Mutating a minibinder against a DUF2344 domain protein

The target, a DUF2344 domain-containing protein from Bacillota: MFRYRIIYAKVGPARYISHLDLLRVFDRSARRAGLPVAYTQGFNPHPKMTFAAPLSVGTAGEAEYADMELARDIDPAVVKSALAGAMPQGLRLIEVDRTPEAAASLMALVERATYSARAELASPLRDEVLARAIDSFLARPQIIIERQGKAGAKKEYDIRPGIFAMSGCVNNDIIKIKAELKTGSSGNVRFEELLAAFLKESRLPLRGRLSLTRTGLLFRGAEQG

The starting binder, 63 residues long: DEEEEELLSEAIFRFAFGEPPLDEETQRRLLAFLRRKADDDDGDEYAEMLRYYEQQYKDWKNR

Here is the predicted structure of the unmutated complex.
Amino acid sequence: MFRYRIIYAKVGPARYISHLDLLRVFDRSARRAGLPVAYTQGFNPHPKMTFAAPLSVGTAGEAEYADMELARDIDPAVVKSALAGAMPQGLRLIEVDRTPEAAASLMALVERATYSARAELASPLRDEVLARAIDSFLARPQIIIERQGKAGAKKEYDIRPGIFAMSGCVNNDIIKIKAELKTGSSGNVRFEELLAAFLKESRLPLRGRLSLTRTGLLFRGAEQG
Amino acid sequence: DEEEEELLSEAIFRFAFGEPPLDEETQRRLLAFLRRKADDDDGDEYAEMLRYYEQQYKDWKNR
Repeated sequence: MFRYRIIYAKVGPARYISHLDLLRVFDRSARRAGLPVAYTQGFNPHPKMTFAAPLSVGTAGEAEYADMELARDIDPAVVKSALAGAMPQGLRLIEVDRTPEAAASLMALVERATYSARAELASPLRDEVLARAIDSFLARPQIIIERQGKAGAKKEYDIRPGIFAMSGCVNNDIIKIKAELKTGSSGNVRFEELLAAFLKESRLPLRGRLSLTRTGLLFRGAEQG
Repeated sequence: DEEEEELLSEAIFRFAFGEPPLDEETQRRLLAFLRRKADDDDGDEYAEMLRYYEQQYKDWKNR
């Protein structure tokens, strides 16, 4: 089997395609493109496609990663051209490359993600006030949030260890907040959770909802896999 | 249940691909489904979808 790594953007209306539906969209798009997608064996075959990390509905992605296996060896440029022509609006291919079959999975390699949030302000906010609010937030030894556990039980998690960087600025009544957060199998801090905890404390004068973007995925160094 | 999930997937595909445009009946069925799913314990993503598609429906009605 022949593995391809796909880098793509998920923007506009594509932001509202759930992670489960995203797999189906990729599969349908690949079939429409005439690409020979490889499938698992068994009674319920699945397309051999994996994603580095799920992206929350409504959050845009600027550089998302997926691996796809094909049954035949096809020039990556041909794969890119064919797949791009069959994608729905908002799923834009950036790059398609061959990867060795022995390479580590995207899910095993991803360690961190970078994010940006943007909104309009309902009233003036000085840049220094935002900076101090962020500094105060990050100075806390713990930042406790609640998540749904098994059977609807709520559990508390400390997300502070998973916040590697956070900054913000105000320009022309537009607030921007950036963060670098833990992602992957060893732990995950969701950008929405960070922002909810921060906004609860800071009470910023936002005009409406924050527009969220995952700007990049960071993988452990040149993993020999 | 399976039929409803296929309806959701088809509606999302028609919206994302832009063909054929969603008719009013399909949009109402989509919104009704999303409202039910948004009330579930793991309904946060459905609630986000509902917010988006409700606005699209309002815009469509005002065209």

The binder's first helix lies against a helical stretch of the target bearing Asp21, Arg24, Val25, Arg28 and Arg32, and also reaches target Pro13, Ile17, Pro88 and Gln89. Its third helix covers target Tyr16, Val57 and Arg209.

Every structure and effect described here comes from computational prediction, not measurement. Each mutant is built on and compared with the parent sequence, meaning the best design up to that point.

1. Binder Phe13, in the first helix, rests against target Arg24, Val25 and Arg28. Does glutamate in place of Phe13 reduce the binder's affinity for the target? No, predicted affinity increases. Glu13 forms salt bridges with both arginines, and binder Tyr53 gains contact with target Tyr16. A carboxylate probably suits this positive patch better than an aromatic ring. This mutant becomes the parent sequence.

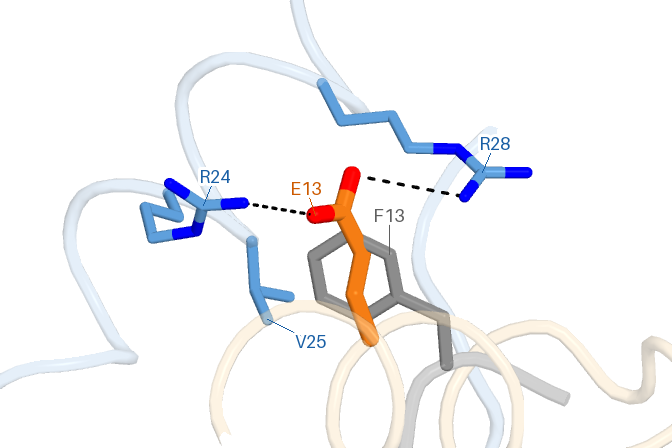
Glutamate (orange) in place of binder Phe13 (gray), with target Arg24, Val25 and Arg28 in blue. Only one of the repeated predictions is pictured each time, with dashes for its possible hydrogen bonds; the text counts only contacts that most of the models share.

2. Binder Ala16, in the first helix, touches target Ile17 and Pro88. Would a mutant with isoleucine in place of Ala16 be preferred over the parent sequence? No, the parent is predicted to bind far better. Ile16 reaches target Pro13 and Gln89, but the binder shifts and its Ile12 leaves target Ile17 and Asp21. In this sequence, the added bulk seems to disturb the helix's seating.

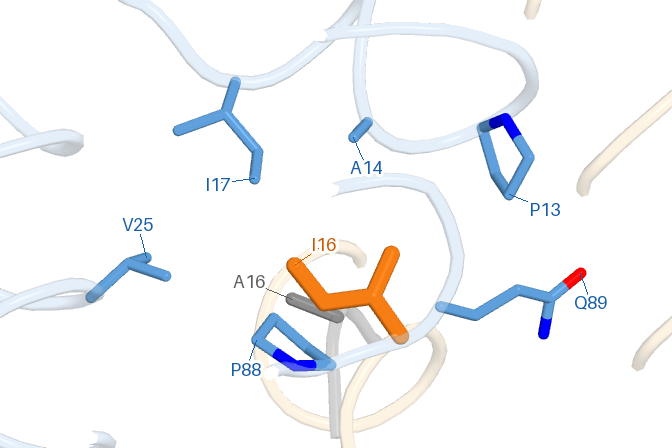
Isoleucine in place of binder Ala16, with target Pro13, Ile17, Pro88 and Gln89.

3. Binder Glu13 pairs with target Arg24 and Arg28, while Asp42, in a binder loop, touches target Gln148. Do asparagine in place of Glu13 and valine in place of Asp42 weaken the interaction? Yes, the modelled interaction weakens greatly. No reliable binding arrangement emerges. Losing the salt bridges may contribute, but the two mutations cannot be judged separately.

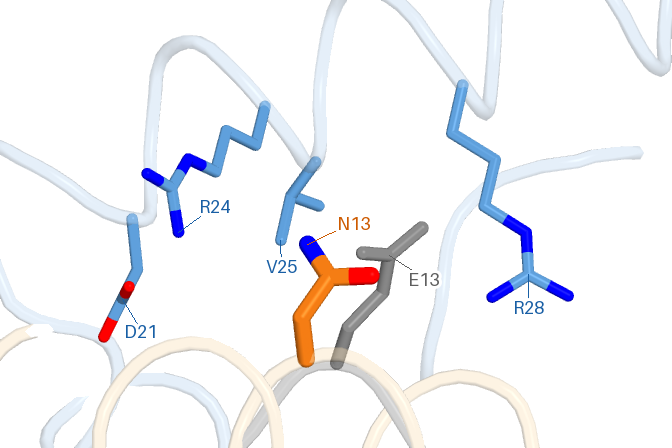
Asparagine in place of binder Glu13, with target Asp21, Arg24 and Arg28.

4. Binder Phe17, in the first helix, sits among target Val25, Arg28, Arg32 and Pro88, and Met49, in the third, touches target Val57. Is binding tighter or looser with alanine in place of Phe17 and leucine in place of Met49? Much looser, by prediction. The binder cannot be placed with confidence. Removing the ring is the more drastic change, though this pair does not isolate it.

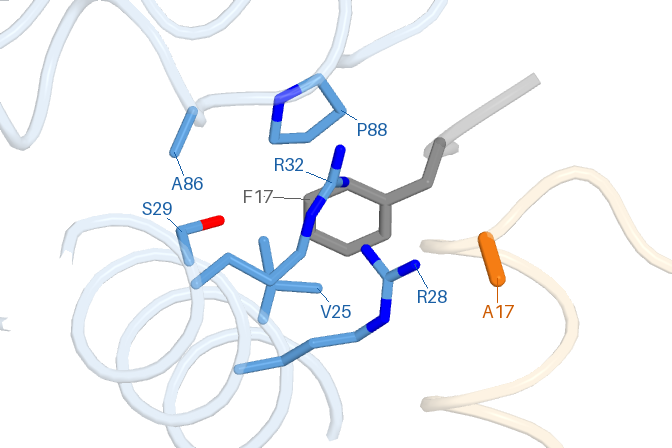
Alanine in place of binder Phe17, with target Val25, Arg28, Arg32 and Pro88.

5. Binder Glu13 bridges target Arg24 and Arg28, and Glu45, in the third helix, lies against target Val57 and hydrogen-bonds to its backbone. Do phenylalanine in place of Glu13 and glutamine in place of Glu45 weaken or strengthen binding? They sharply weaken predicted binding. The binder's position becomes uncertain. Removing two negative charges plausibly hurts at an arginine-rich site, although each mutation's share is unknown.

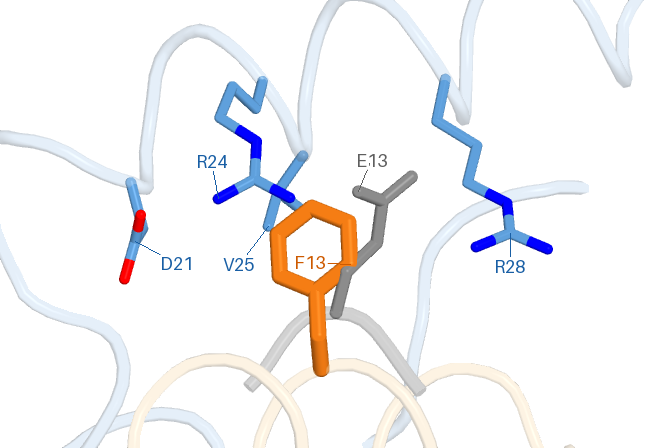
Phenylalanine in place of binder Glu13, with target Arg24, Val25 and Arg28.

6. In the binder's first helix, Ile12 touches target Ile17 and Asp21, and Phe17 fills the space around target Val25 and Pro88. Would the binder do better or worse with tyrosine in place of Ile12 and alanine in place of Phe17? Far worse, according to the prediction. No dependable complex results. Crowding at position 12, a gap at 17, or both could be responsible.

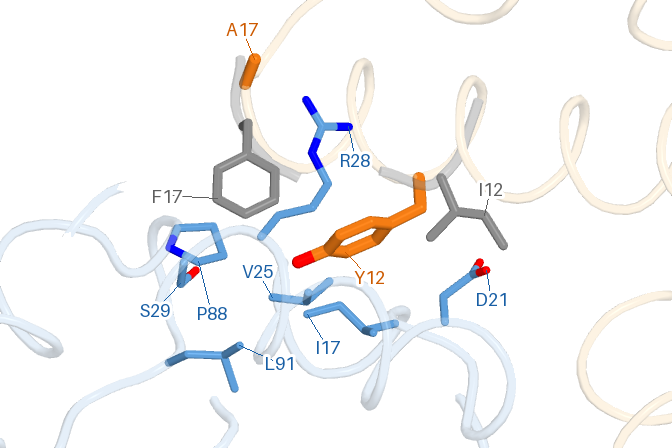
Tyrosine in place of binder Ile12 and alanine in place of Phe17, with target Ile17, Asp21, Val25 and Pro88.

7. The ring of binder Phe17 contacts target Val25, Arg28, Arg32 and Pro88. Does alanine in place of Phe17, alone, reduce affinity? Yes, predicted affinity falls steeply. Again the binder has no convincing placement, probably because a methyl group cannot replace the ring's nonpolar surface. This mutation could by itself account for mutants 4 and 6, leaving their other mutations unjudged.

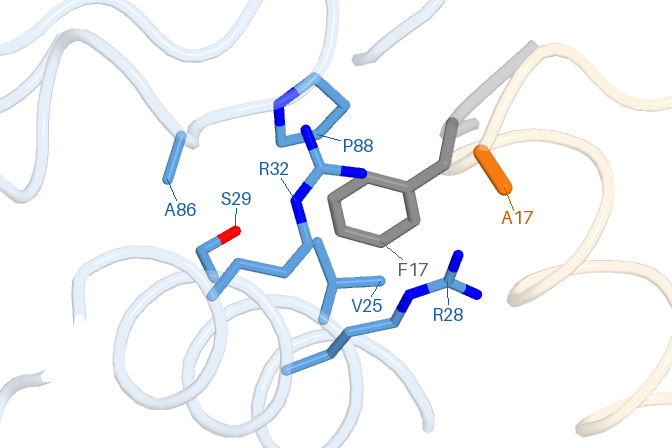
Alanine in place of binder Phe17, overlaid on the parent's pose, with target Val25, Arg28, Arg32 and Pro88.

8. Binder Ala16 presents its methyl group to target Ile17 and Pro88. Would a mutant with leucine in place of Ala16 be preferred over the parent sequence? No, the parent is expected to bind much better. Leu16 gains target Pro13, Ala14 and Gln89 but gives up Pro88, and binder Ile12 again loses its contacts. As with isoleucine, this parent appears to accommodate the larger side chain poorly.

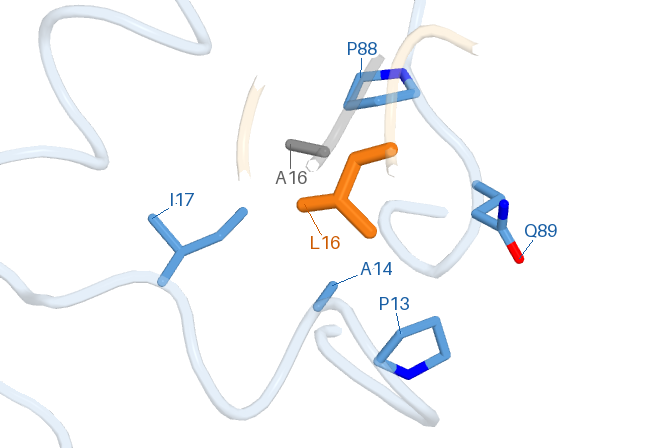
Leucine in place of binder Ala16, with target Pro13, Ala14, Ile17 and Pro88.

9. Binder Glu48, in the third helix, forms a salt bridge with target Arg209. Does valine in place of Glu48 weaken the interaction? No, the computed interaction tightens. Val48 nestles against target Tyr16 and Val57. Covering these hydrophobic side chains is probably worth more than an ion pair that competes with water. Val48 joins Glu13 in the parent sequence.

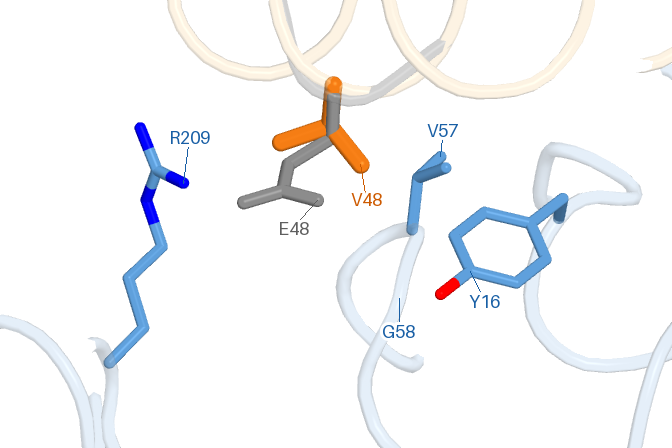
Valine in place of binder Glu48, with target Tyr16, Val57 and Arg209.

10. Binder Ala16 still touches target Ile17 and Pro88, while Asp44, in the third helix, has no consistent target partner. Is binding tighter or looser with isoleucine in place of Ala16 and glutamate in place of Asp44? Tighter, as modelled. Ile16 spans target Pro13, Ala14, Ile17 and Pro88, and the longer Glu44 forms a salt bridge with target Arg190, although binder Glu13 releases target Arg28. The contrast with mutant 2 may reflect Glu44, Val48 or both, so neither new mutation earns sole credit. Both enter the parent sequence.

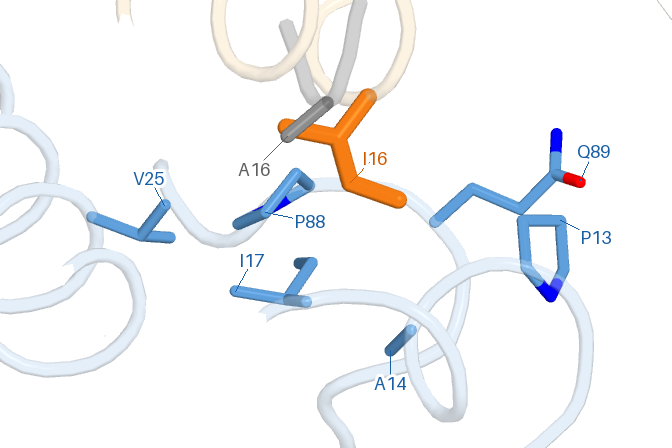
Isoleucine in place of binder Ala16, with target Pro13, Ala14, Ile17 and Pro88.

11. Glu19, in a binder loop, pairs with target Arg28, and Tyr52, in the third helix, leans on target Tyr16. Do tyrosine in place of Glu19 and alanine in place of Tyr52 weaken or strengthen binding? They weaken it severely in the prediction. No trustworthy arrangement is found. A salt bridge and an aromatic contact are removed together, and either loss might explain the result.

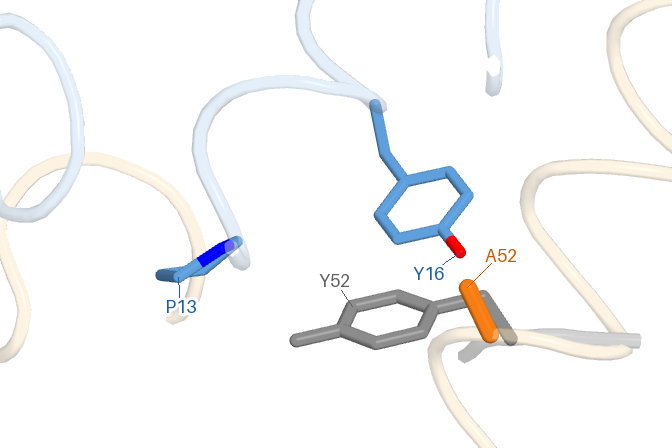
Alanine in place of binder Tyr52, with target Pro13 and Tyr16.

12. Binder Val48 covers target Tyr16 and Val57. Would the binder do better or worse with glutamate in place of Val48? Predicted binding is much worse. Glu48 pairs with target Arg15 and hydrogen-bonds to target Tyr16, but leaves Val57, and binder Glu44 loses target Arg190. The new polar contacts seem a poor exchange for hydrophobic packing. Since Ile16 and Glu44 remain, their joint benefit may depend on Val48.

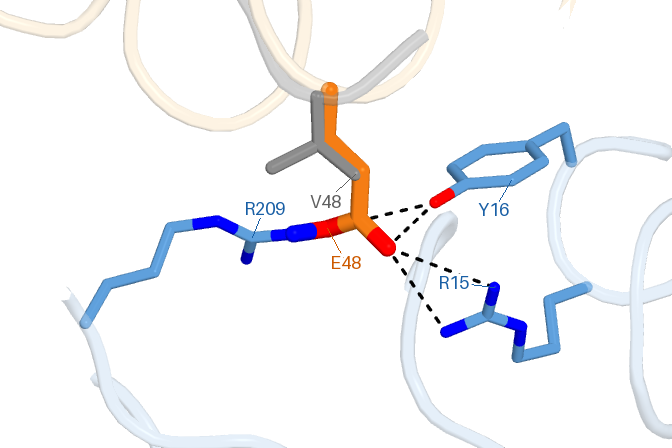
Glutamate in place of binder Val48, with the parent overlaid on the new pose beside target Arg15, Tyr16 and Arg209.

13. Binder Ser9, in the first helix, hydrogen-bonds to target Asp21. Does glycine in place of Ser9 reduce affinity? Yes, computed affinity drops substantially. Gly9 only grazes target Asp21 and Arg24, and the bridge from binder Glu44 to target Arg190 disappears. The lost hydrogen bond is a likely cause, and glycine may also destabilize the helix.

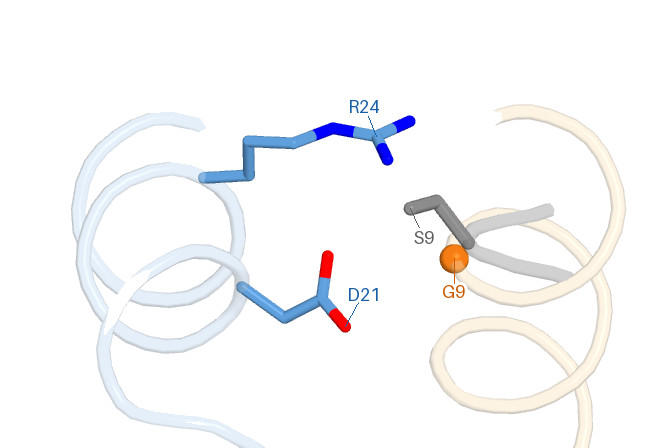
Glycine in place of binder Ser9, with target Asp21 and Arg24.

14. Binder Ile16 and Phe17 together cover target Pro13, Ala14, Ile17, Val25, Arg28, Arg32 and Pro88. Would a mutant with histidine in place of Ile16 and aspartate in place of Phe17 be preferred over the parent sequence? No, the parent's predicted binding is far stronger. The mutant cannot be reliably positioned. Polar groups presumably suit this surface poorly despite the nearby arginines, but neither mutation is tested alone.

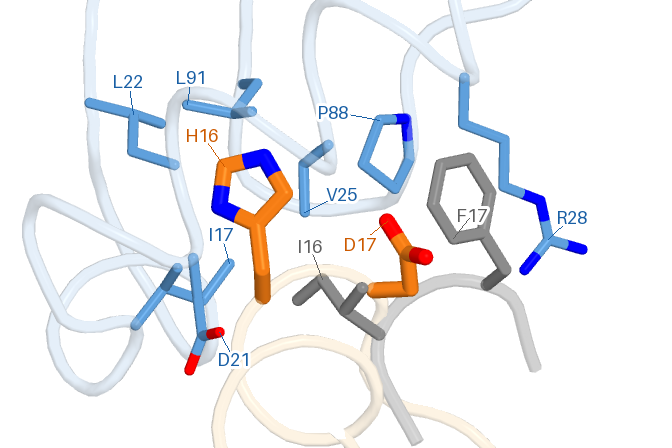
Histidine in place of binder Ile16 and aspartate in place of Phe17, overlaid on the parent's pose, with target Ile17, Val25, Arg28 and Pro88.

15. Binder Ser9 hydrogen-bonds to target Asp21, and binder Glu45 to the backbone of target Val57. Do threonine in place of Ser9 and leucine in place of Glu45 weaken the interaction? Yes, the modelled interaction is much weaker. Thr9 hardly meets the target, while Leu45 touches target Tyr16 and Val57, and binder Val48 loses Val57. Salt bridges from binder Glu6 and Glu44 also vanish. Either missing hydrogen bond could underlie the decline.

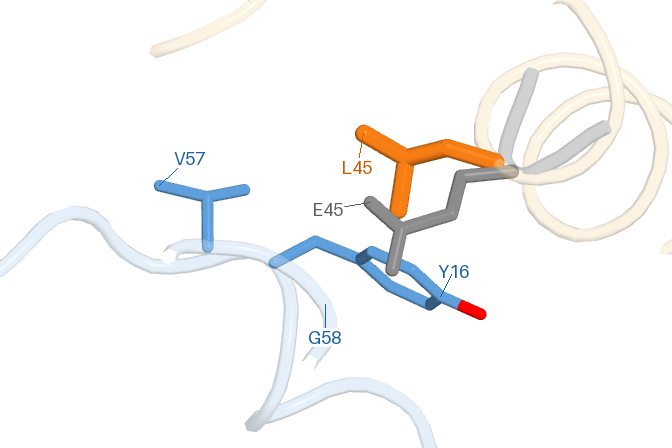
Leucine in place of binder Glu45, with the parent overlaid on the new pose beside target Tyr16, Val57 and Gly58.

16. Binder Glu13 now only brushes target Arg24 and Arg28, while binder Phe17 remains among target Val25, Arg28, Arg32 and Pro88. Is binding tighter or looser with glutamine in place of Glu13 and tryptophan in place of Phe17? Far looser, as computed. Gln13 hydrogen-bonds to the backbone of target Asp21, and Trp17 trades target Val25 for Ser29 and Met87. Binder Tyr53 loses target Tyr16, suggesting that the pair unsettles the third helix.

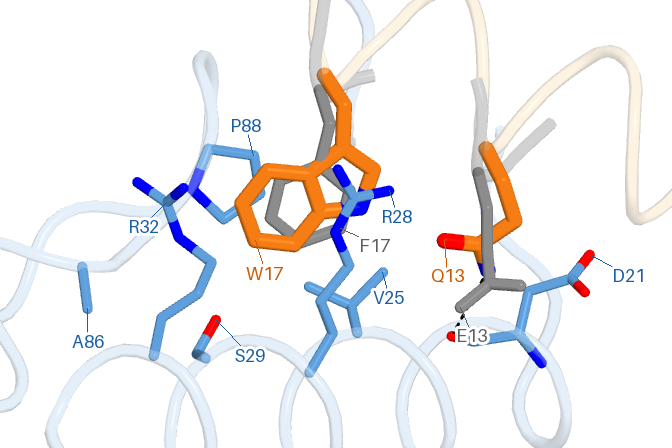
Glutamine in place of binder Glu13 and tryptophan in place of Phe17, with target Asp21, Arg28, Ser29 and Pro88.

17. Binder Phe17 fits between target Val25, Arg28, Arg32 and Pro88. Does tryptophan in place of Phe17, by itself, weaken or strengthen binding? It greatly weakens predicted binding. Trp17 keeps those partners and adds target Ser29 and Met87, yet binder Tyr53 again loses its packing and hydrogen bond with target Tyr16. The larger ring may gain local contact at the expense of fit elsewhere.

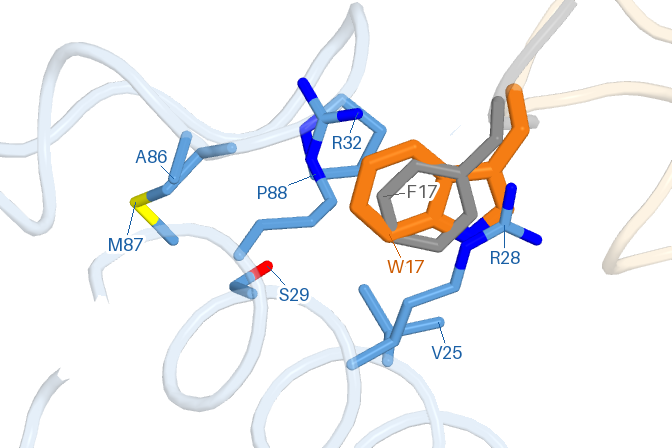
Tryptophan in place of binder Phe17, with target Val25, Ser29, Met87 and Pro88.

18. Binder Phe17 touches both target Pro88 and the target helix carrying Val25, Arg28 and Arg32. Would the binder do better or worse with leucine in place of Phe17? It is expected to bind far worse. Leu17 retains only Pro88, and binder Glu6, Glu19 and Glu44 lose their salt bridges. Leucine is hydrophobic but apparently lacks the reach and flat shape this space favors.

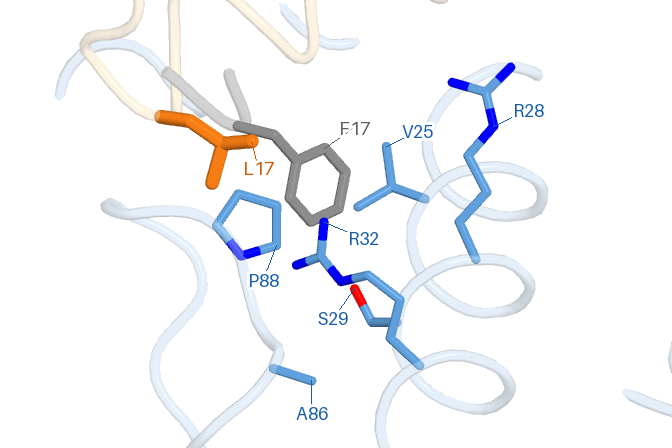
Leucine in place of binder Phe17, with target Val25, Arg28, Arg32 and Pro88.

The best design overall is mutant 10, which carries Glu13, Ile16, Glu44 and Val48. Its interface is confidently modelled, and it is predicted to bind far better than the starting binder.

Its sequence: DEEEEELLSEAIERFIFGEPPLDEETQRRLLAFLRRKADDDDGEEYAVMLRYYEQQYKDWKNR

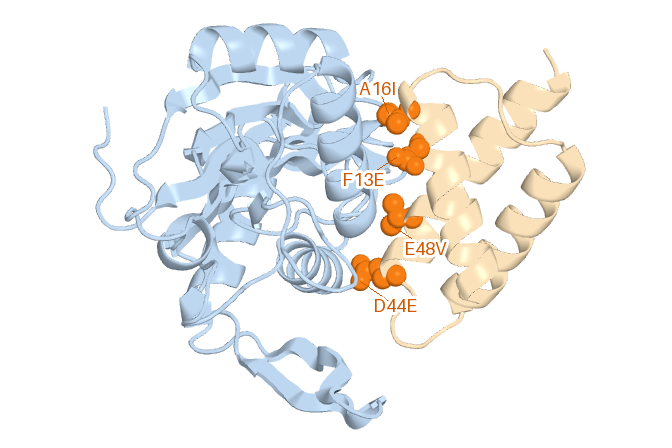
The final complex, with the target pale blue, the binder pale orange and the side chains that differ from the start as orange spheres.

The predictions favor two hydrophobic patches bordered by acidic side chains. On the binder's first helix, position 17 shows the clearest preference, for phenylalanine against target Val25, Arg28, Arg32 and Pro88. Isoleucine at 16 extends that patch toward target Pro13, but is favored only alongside Glu44 and Val48. On the third helix, valine at 48 covers target Tyr16 and Val57, with binder Tyr52 and Tyr53 also meeting that tyrosine.

Around these patches, binder Glu6, Glu19 and Glu44 pair with target Arg24, Arg28 and Arg190 respectively, though none is tested alone. Glutamate is preferred to phenylalanine at 13, even though its final contacts are faint. Serine is favored at 9, where it hydrogen-bonds to target Asp21. Glutamate at 45, bonded to the backbone of target Val57, also seems worth keeping, on the evidence of double mutants only.

The predictions argue against alanine, leucine or tryptophan at 17, glycine at 9 and glutamate at 48. They also caution against judging a larger side chain by its own new contacts, since the rest of the binder may lose its fit.